Interviewer: What surface of the target does the binder cover? The target is a GAF domain-containing protein from Hyphomicrobiales, and the binder is a 70-residue minibinder.

Target sequence: MTTSVNDYWDEFMAAVAEPDQPRRAFEVLQRITEETVGTKLFTAMTYDSLAGLARRTYSGNETAYPTGGFKPMSLGIWSETVIEKQQPYISNTIEQIAEVFTDWPLIQSLGCESGCNIPVVVAGAVVGTLNLLDVKGHYTPERMAIAMQLRPFAAIAFMAADKAAARDAAAA

Starting binder sequence: MTYRERFLEILRDAMRELGFSDEDIDRWLEEAPGFREEVAEALEVIDRTETEEEFEEAYIRALAELVGFI

In silico complex, binder last:
Amino acid sequence: MTTSVNDYWDEFMAAVAEPDQPRRAFEVLQRITEETVGTKLFTAMTYDSLAGLARRTYSGNETAYPTGGFKPMSLGIWSETVIEKQQPYISNTIEQIAEVFTDWPLIQSLGCESGCNIPVVVAGAVVGTLNLLDVKGHYTPERMAIAMQLRPFAAIAFMAADKAAARDAAAA
Amino acid sequence: MTYRERFLEILRDAMRELGFSDEDIDRWLEEAPGFREEVAEALEVIDRTETEEEFEEAYIRALAELVGFI
């Protein structure tokens, strides 16, 4: 009997209500992901596709993948799939990862040889991605079906992050 | 060639693989606030490496930070 992502809504919304965003919502989302899909490495990237910029908004491993400022968004087949076509990108071997991710040796060093990037779409645009990495072959069609159910949680987490950032900018 | 110079070549090659033109790469490396600061921080780490193994570990982490999208 697998745990449904829908069993977590009360806990998730309690975290969303807290002032400390993006941390609280994404911390709970990371745990939901670990318990329902499995992920050795969980991150969230914010996208501003009009500006061509991206930033890591949350990381389950700050040492390897720290959060940070905006950096150039990819322009190749990955961004065509995830940002333009708004489709998940799935890599189930380290060789597939190496085709598009220049940081593949770091990924492998964390015990990861598969991953998926899930676009989160709000109002017609990708506002961010969830990025889940795990052992070779982990992101099967069955696991991807569950992982796609995380998108409503992620949309709220990204919007909570934006709300908190606007609040903090107004207070400065 | 210094480790710093080798890293900058590696970074440019990575950006080309991501689809950037040489003109865009120059603009990002020379003019983009924030990104330039992160590159400078990576170069400081690279400058302190003393062996090929240390250099390789450092540049892979720098690539993940500067051009990674996970």

Designer: It covers several loops and the neighbouring strands and helices. The binder's tail lies among target Y65, W78, F101 and L133, while the end of its first helix meets the target loop around S74. All structures and outcomes here are computed, so every change in binding is a prediction rather than a measurement.

Interviewer: What is your verdict on the binder mutation F69L?

Designer: Favourable; predicted binding goes up. In the tail, phenylalanine touches target S74, W78 and F101, while leucine keeps just W78 and F101. A smaller hydrophobic group may fit these rings better. This mutant becomes the reference, the best design so far, on which further mutations are made.

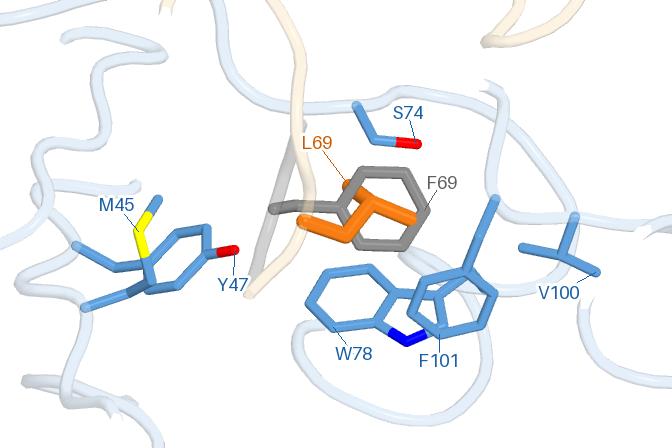
F69L, with the old side chain gray, the new one orange, and target residues including W78 and F101 blue. Each close-up shows one of several predicted models, with close polar atoms joined by dashes; the text follows the consensus of the predictions, so the two can differ.

Interviewer: Is I60Y with I70V better, worse or the same?

Designer: About the same in predicted binding, so neither is kept. Position 60, in helix 4, retains target P105 but loses L106. The shorter terminal valine loses target I107, while binder L69 gains a backbone hydrogen bond to target N117. These changes may offset each other.

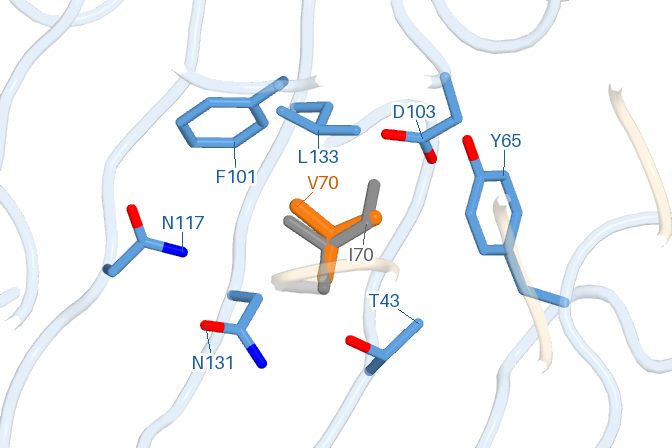
I70V among target Y65, F101, N131 and L133.

Interviewer: How does V67E look?

Designer: Very poor; predicted binding deteriorates sharply. The valine, in helix 4, only grazes target K71 and T102. The mutant cannot be placed reliably, so its contacts are unknown, though a longer, polar side chain may not be tolerated here.

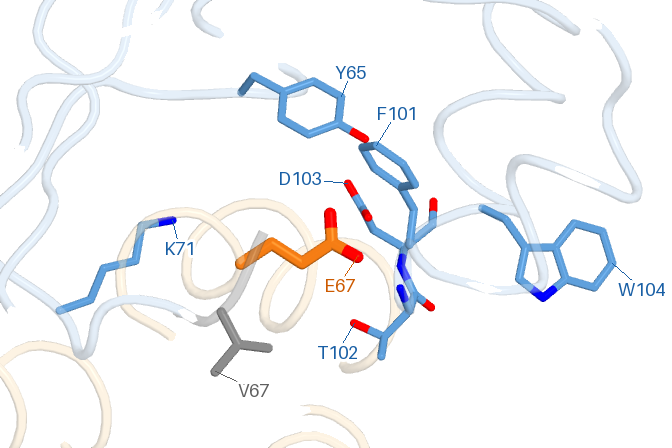
V67E laid onto the reference pose, near target K71, T102 and D103.

Interviewer: Does the binder bind better with G19K?

Designer: No, it is predicted to bind worse. Lysine rests against target L75 and G76, which the loop glycine only brushes, but binder L18 loses its backbone hydrogen bond with G76. Glycine probably allows a turn that larger residues strain.

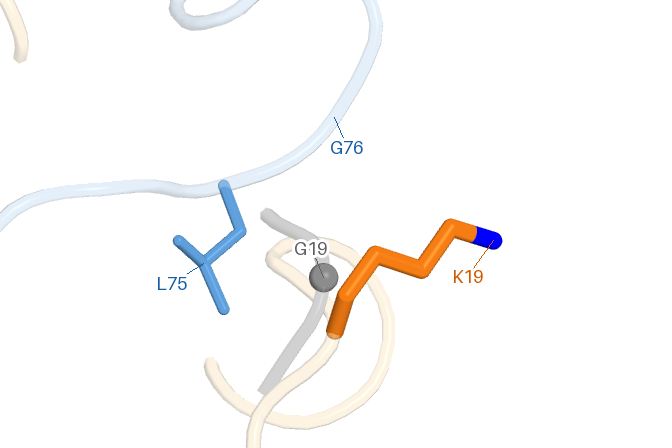
G19K beside target L75 and G76.

Interviewer: What verdict would you give L69S?

Designer: Unfavourable; modelled binding goes down. Serine still meets target W78 and F101, but a small polar group presumably covers them less well than leucine. The backbone bond between binder L18 and target G76 also disappears.

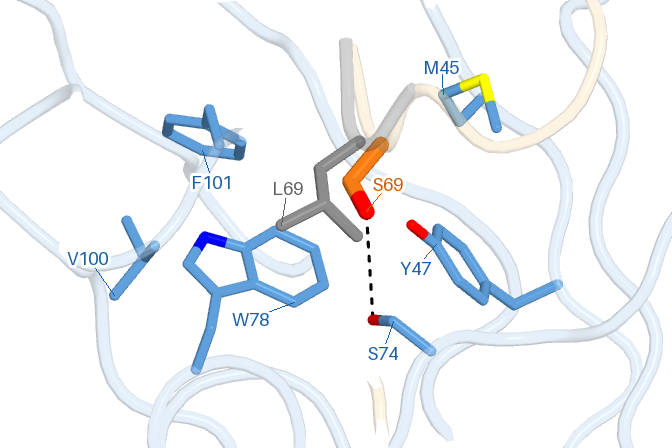
L69S with target S74, W78 and F101.

Interviewer: Is F35P with G68I better than the reference, worse or the same?

Designer: Far worse in the prediction, with no dependable placement. In the reference, F35 in helix 3 lies against target K71 and P72, and the backbone of binder G68 hydrogen-bonds to K71. Proline could disrupt the helix, or isoleucine could crowd the tail; the pair cannot separate these effects.

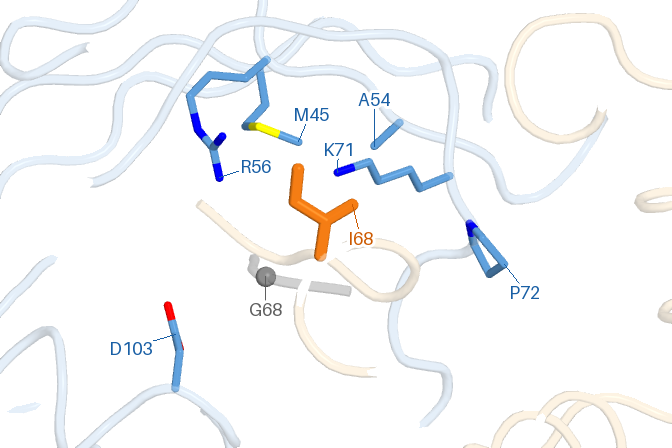
G68I near target M45, R56, K71 and P72.

Interviewer: How do V67Q and G68N look together?

Designer: Very poor; expected binding falls steeply, and the bound arrangement is uncertain. Both mutations enlarge residues beside target K71, where helix 4 becomes the tail. That junction may have little room, though either mutation could be responsible.

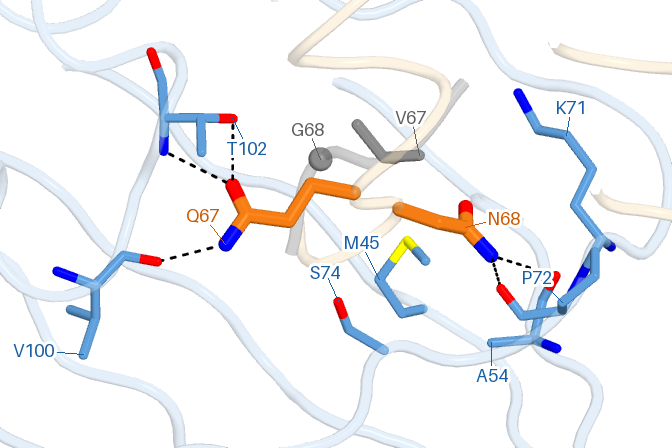
V67Q and G68N near target K71, P72 and T102.

Interviewer: Does G19W improve binding?

Designer: No, predicted binding is worse. Like lysine, tryptophan leans on target L75 and G76 while binder L18 loses its bond to G76. Binder F20 also parts from target L75. Similar results from such different side chains suggest this loop needs glycine's flexibility.

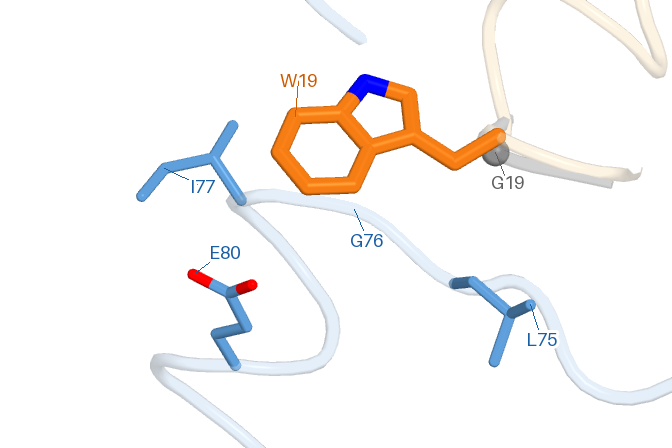
G19W with target L75, G76, I77 and E80.

Interviewer: What is the verdict on G34N with L66M?

Designer: Unfavourable; computed binding drops. Binder G34, in helix 3, has no lasting target contact, and L66, in helix 4, only skims target K71. The mutant's placement is uncertain, so contacts do not explain the drop.

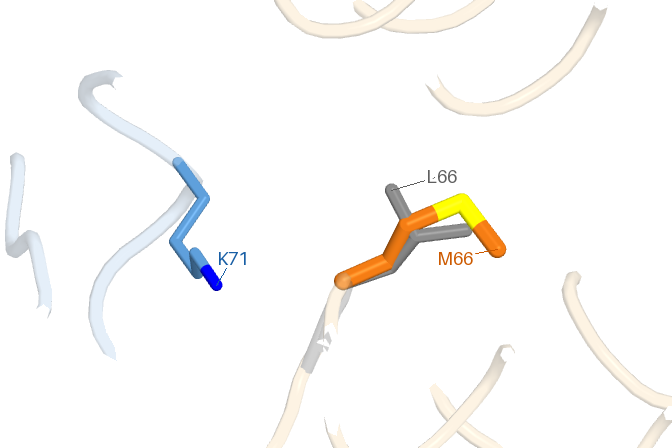
L66M beside target K71.

Interviewer: Is I70F better, worse or the same?

Designer: Much the same in the prediction, so isoleucine stays. The ring keeps the existing contacts and reaches target G115, N117 and L132, and the tail's backbone gains hydrogen bonds to target T43 and N117. This pocket seems to accept several hydrophobic sizes without rewarding extra contact.

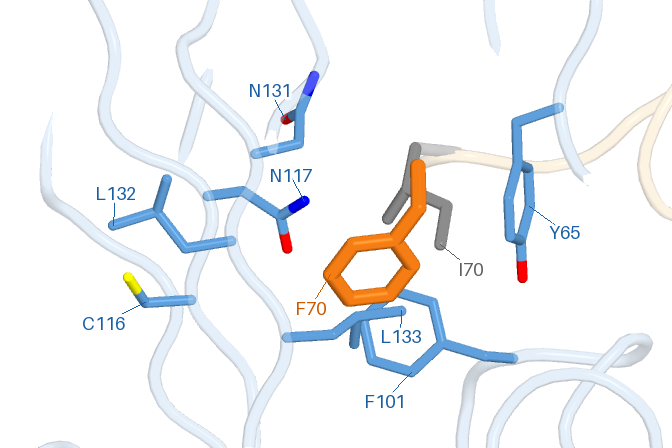
I70F among target Y65, F101, N117 and L133.

Interviewer: How does E38S with L69P look?

Designer: Poor; predicted binding deteriorates. In helix 3, E38 hydrogen-bonds to the backbone of target G69, whereas serine finds no steady partner. Proline still touches target W78 and F101. Binder A64 gains a backbone bond to target K71, and binder F20 loses target S74. Proline may constrain the tail, but its effect is not isolated.

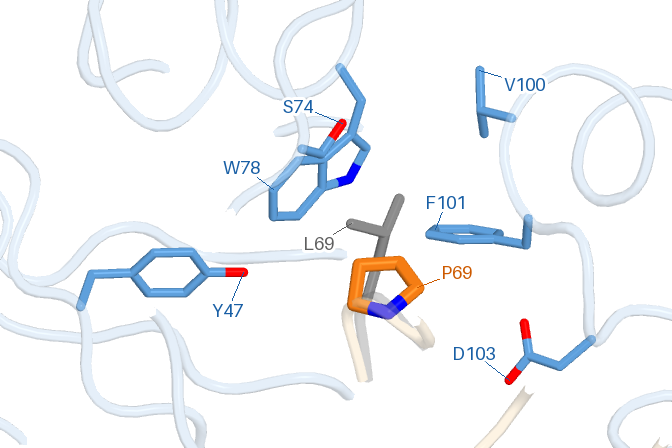
L69P with target S74, W78 and F101.

Interviewer: Does the binder bind better with L18Q and G34L?

Designer: Yes, it is predicted to, and both enter the reference. Leucine reaches target F70, giving position 34 a hydrophobic contact that glycine lacks. Q18, in helix 1, keeps target S74 and the backbone bond with L75, though not the one with G76. Binder A64 gains a backbone bond to target K71. The new packing may help, but neither mutation can be credited alone.

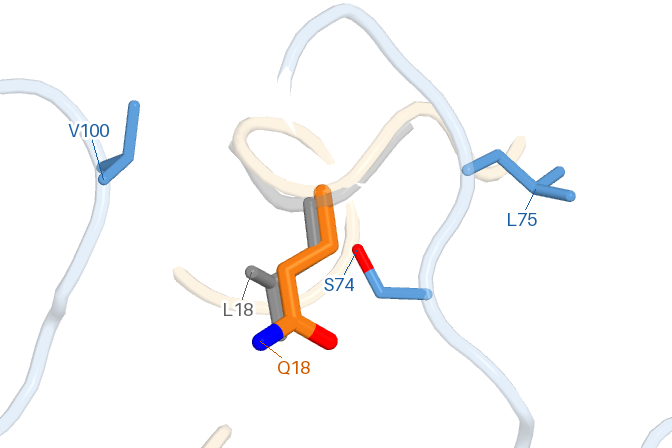
L18Q near target S74, L75 and V100.

Interviewer: What verdict would you give E38S with E65D?

Designer: Favourable; modelled binding rises, and both are carried forward. Position 38 trades its hydrogen bond to the backbone of target G69 for one to that of F70. D65, in helix 4, keeps its backbone bond to target K71 and adds a salt bridge to the positively charged target R56. Either change could contribute.

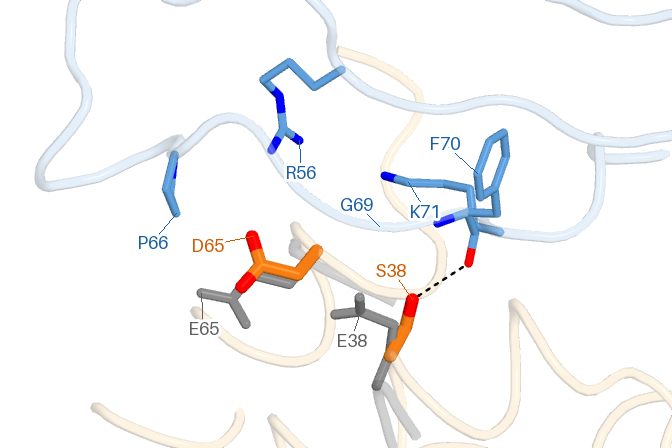
E38S and E65D with target R56, G69, F70 and K71.

Interviewer: Is W28H better, worse or the same?

Designer: Worse, by prediction. Tryptophan in helix 2 spans target L53 and P72, while histidine reaches only P72. Binder S38 also loses its bond to target F70. The broader, more hydrophobic ring seems to suit this patch.

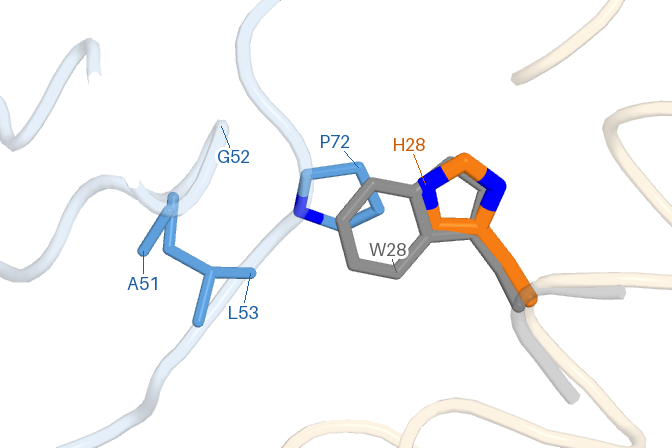
W28H beside target L53 and P72.

Interviewer: How does A64N with L69T look?

Designer: Very poor; computed binding is much weaker. The alanine, in helix 4, nestles against target Y65 and D103, with backbone bonds to target R56 and K71. Asparagine makes only glancing contacts, while threonine still meets target W78 and F101. Binder E17 replaces A14 against target T102, binder I60 loses target P105, and the salt bridge goes. The binder may be shifting, through either mutation or both.

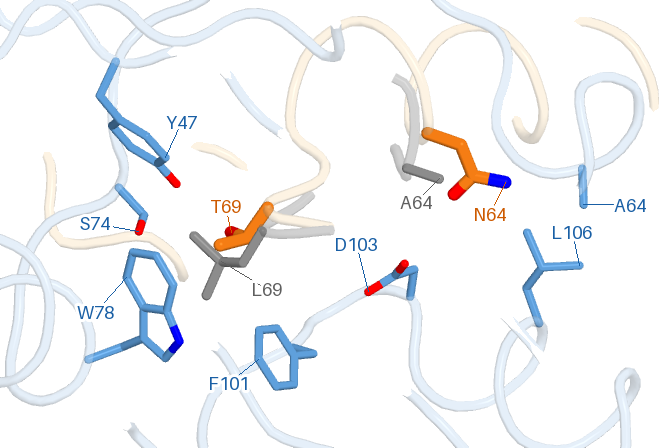
A64N and L69T near target W78, F101, D103 and L106.

Interviewer: Is binding better with E17M and D65E?

Designer: Yes, predicted binding improves, and this becomes the reference. In helix 1, E17 hardly reaches target T102, whereas methionine lies across target E99, V100 and T102 and removes a negative charge near E99. Restoring binder E65 keeps the salt bridge and adds contact with target P66, and binder L69 gains a backbone bond to target N117. Each mutation's share is unresolved.

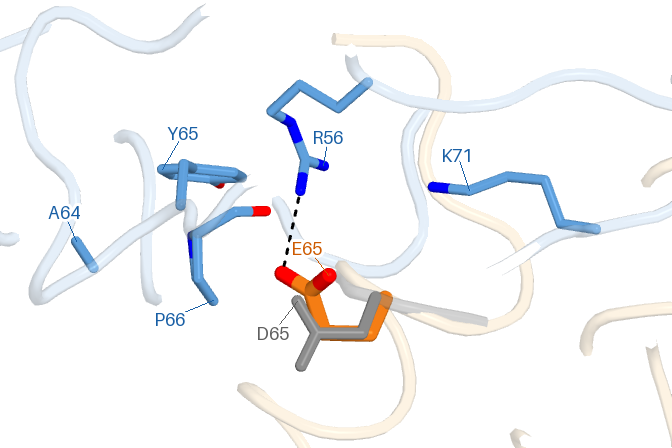
D65E with target R56, P66 and K71.

Interviewer: What is your verdict on L66P?

Designer: Strongly unfavourable; predicted binding falls a long way. Both residues only brush target K71 and P72, but proline lacks the backbone NH that a helix uses and probably distorts helix 4. Binder A64 loses its bond to target R56 and its contact with D103, and binder L69 loses its bond to target N117. A new bond from binder E65 to the backbone of target G69 apparently cannot compensate.

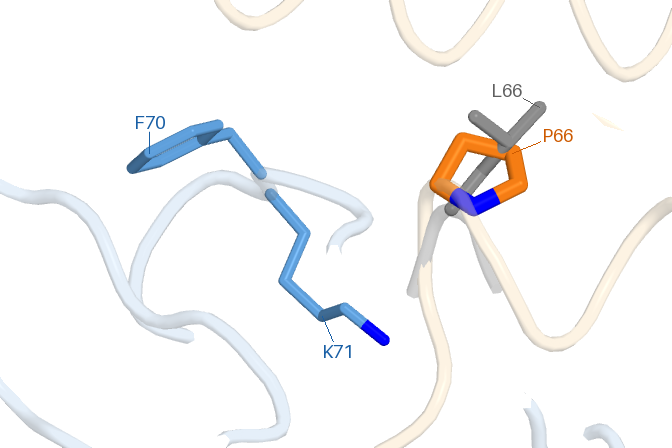
L66P beside target F70 and K71.

Interviewer: Which design ranks best overall?

Designer: The one carrying E17M, L18Q, G34L, E38S and F69L. Its predicted binding is far better than the start's, and its interface is modelled with confidence.

Final binder sequence: MTYRERFLEILRDAMRMQGFSDEDIDRWLEEAPLFRESVAEALEVIDRTETEEEFEEAYIRALAELVGLI

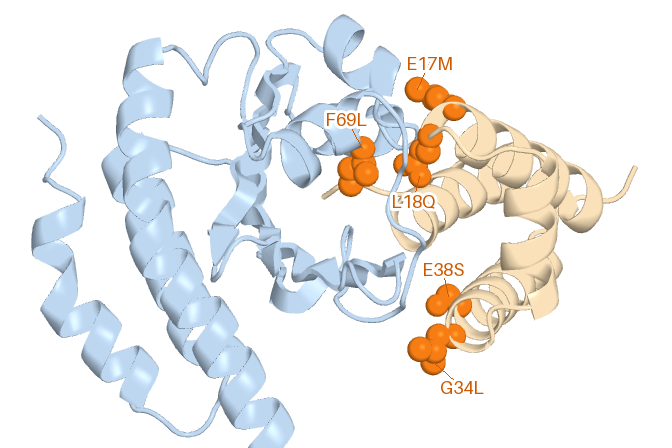
The final complex, with the target pale blue, the binder pale orange, and side chains that differ from the start as orange spheres.

Interviewer: What does this target want from a binder?

Designer: The predictions favour a hydrophobic tail, with leucine at 69 against target W78 and F101, and isoleucine or a comparable nonpolar residue at 70 among target Y65, F101 and L133. Leading into it, they favour compact A64, V67 and G68, and an acidic residue at 65 facing target R56.

Elsewhere, they favour binder W28 across target L53 and P72, F35 against target K71 and P72, and glycine at 19 beside the backbone pairing with target L75. Binder M17 over target V100, Q18 by target S74, and L34 and S38 at target F70 also belong to the favoured design, though each is supported only as part of a pair.

They argue against proline in helix 4, long side chains at 19, glutamate at 67, a smaller ring at 28 and small polar residues at 69.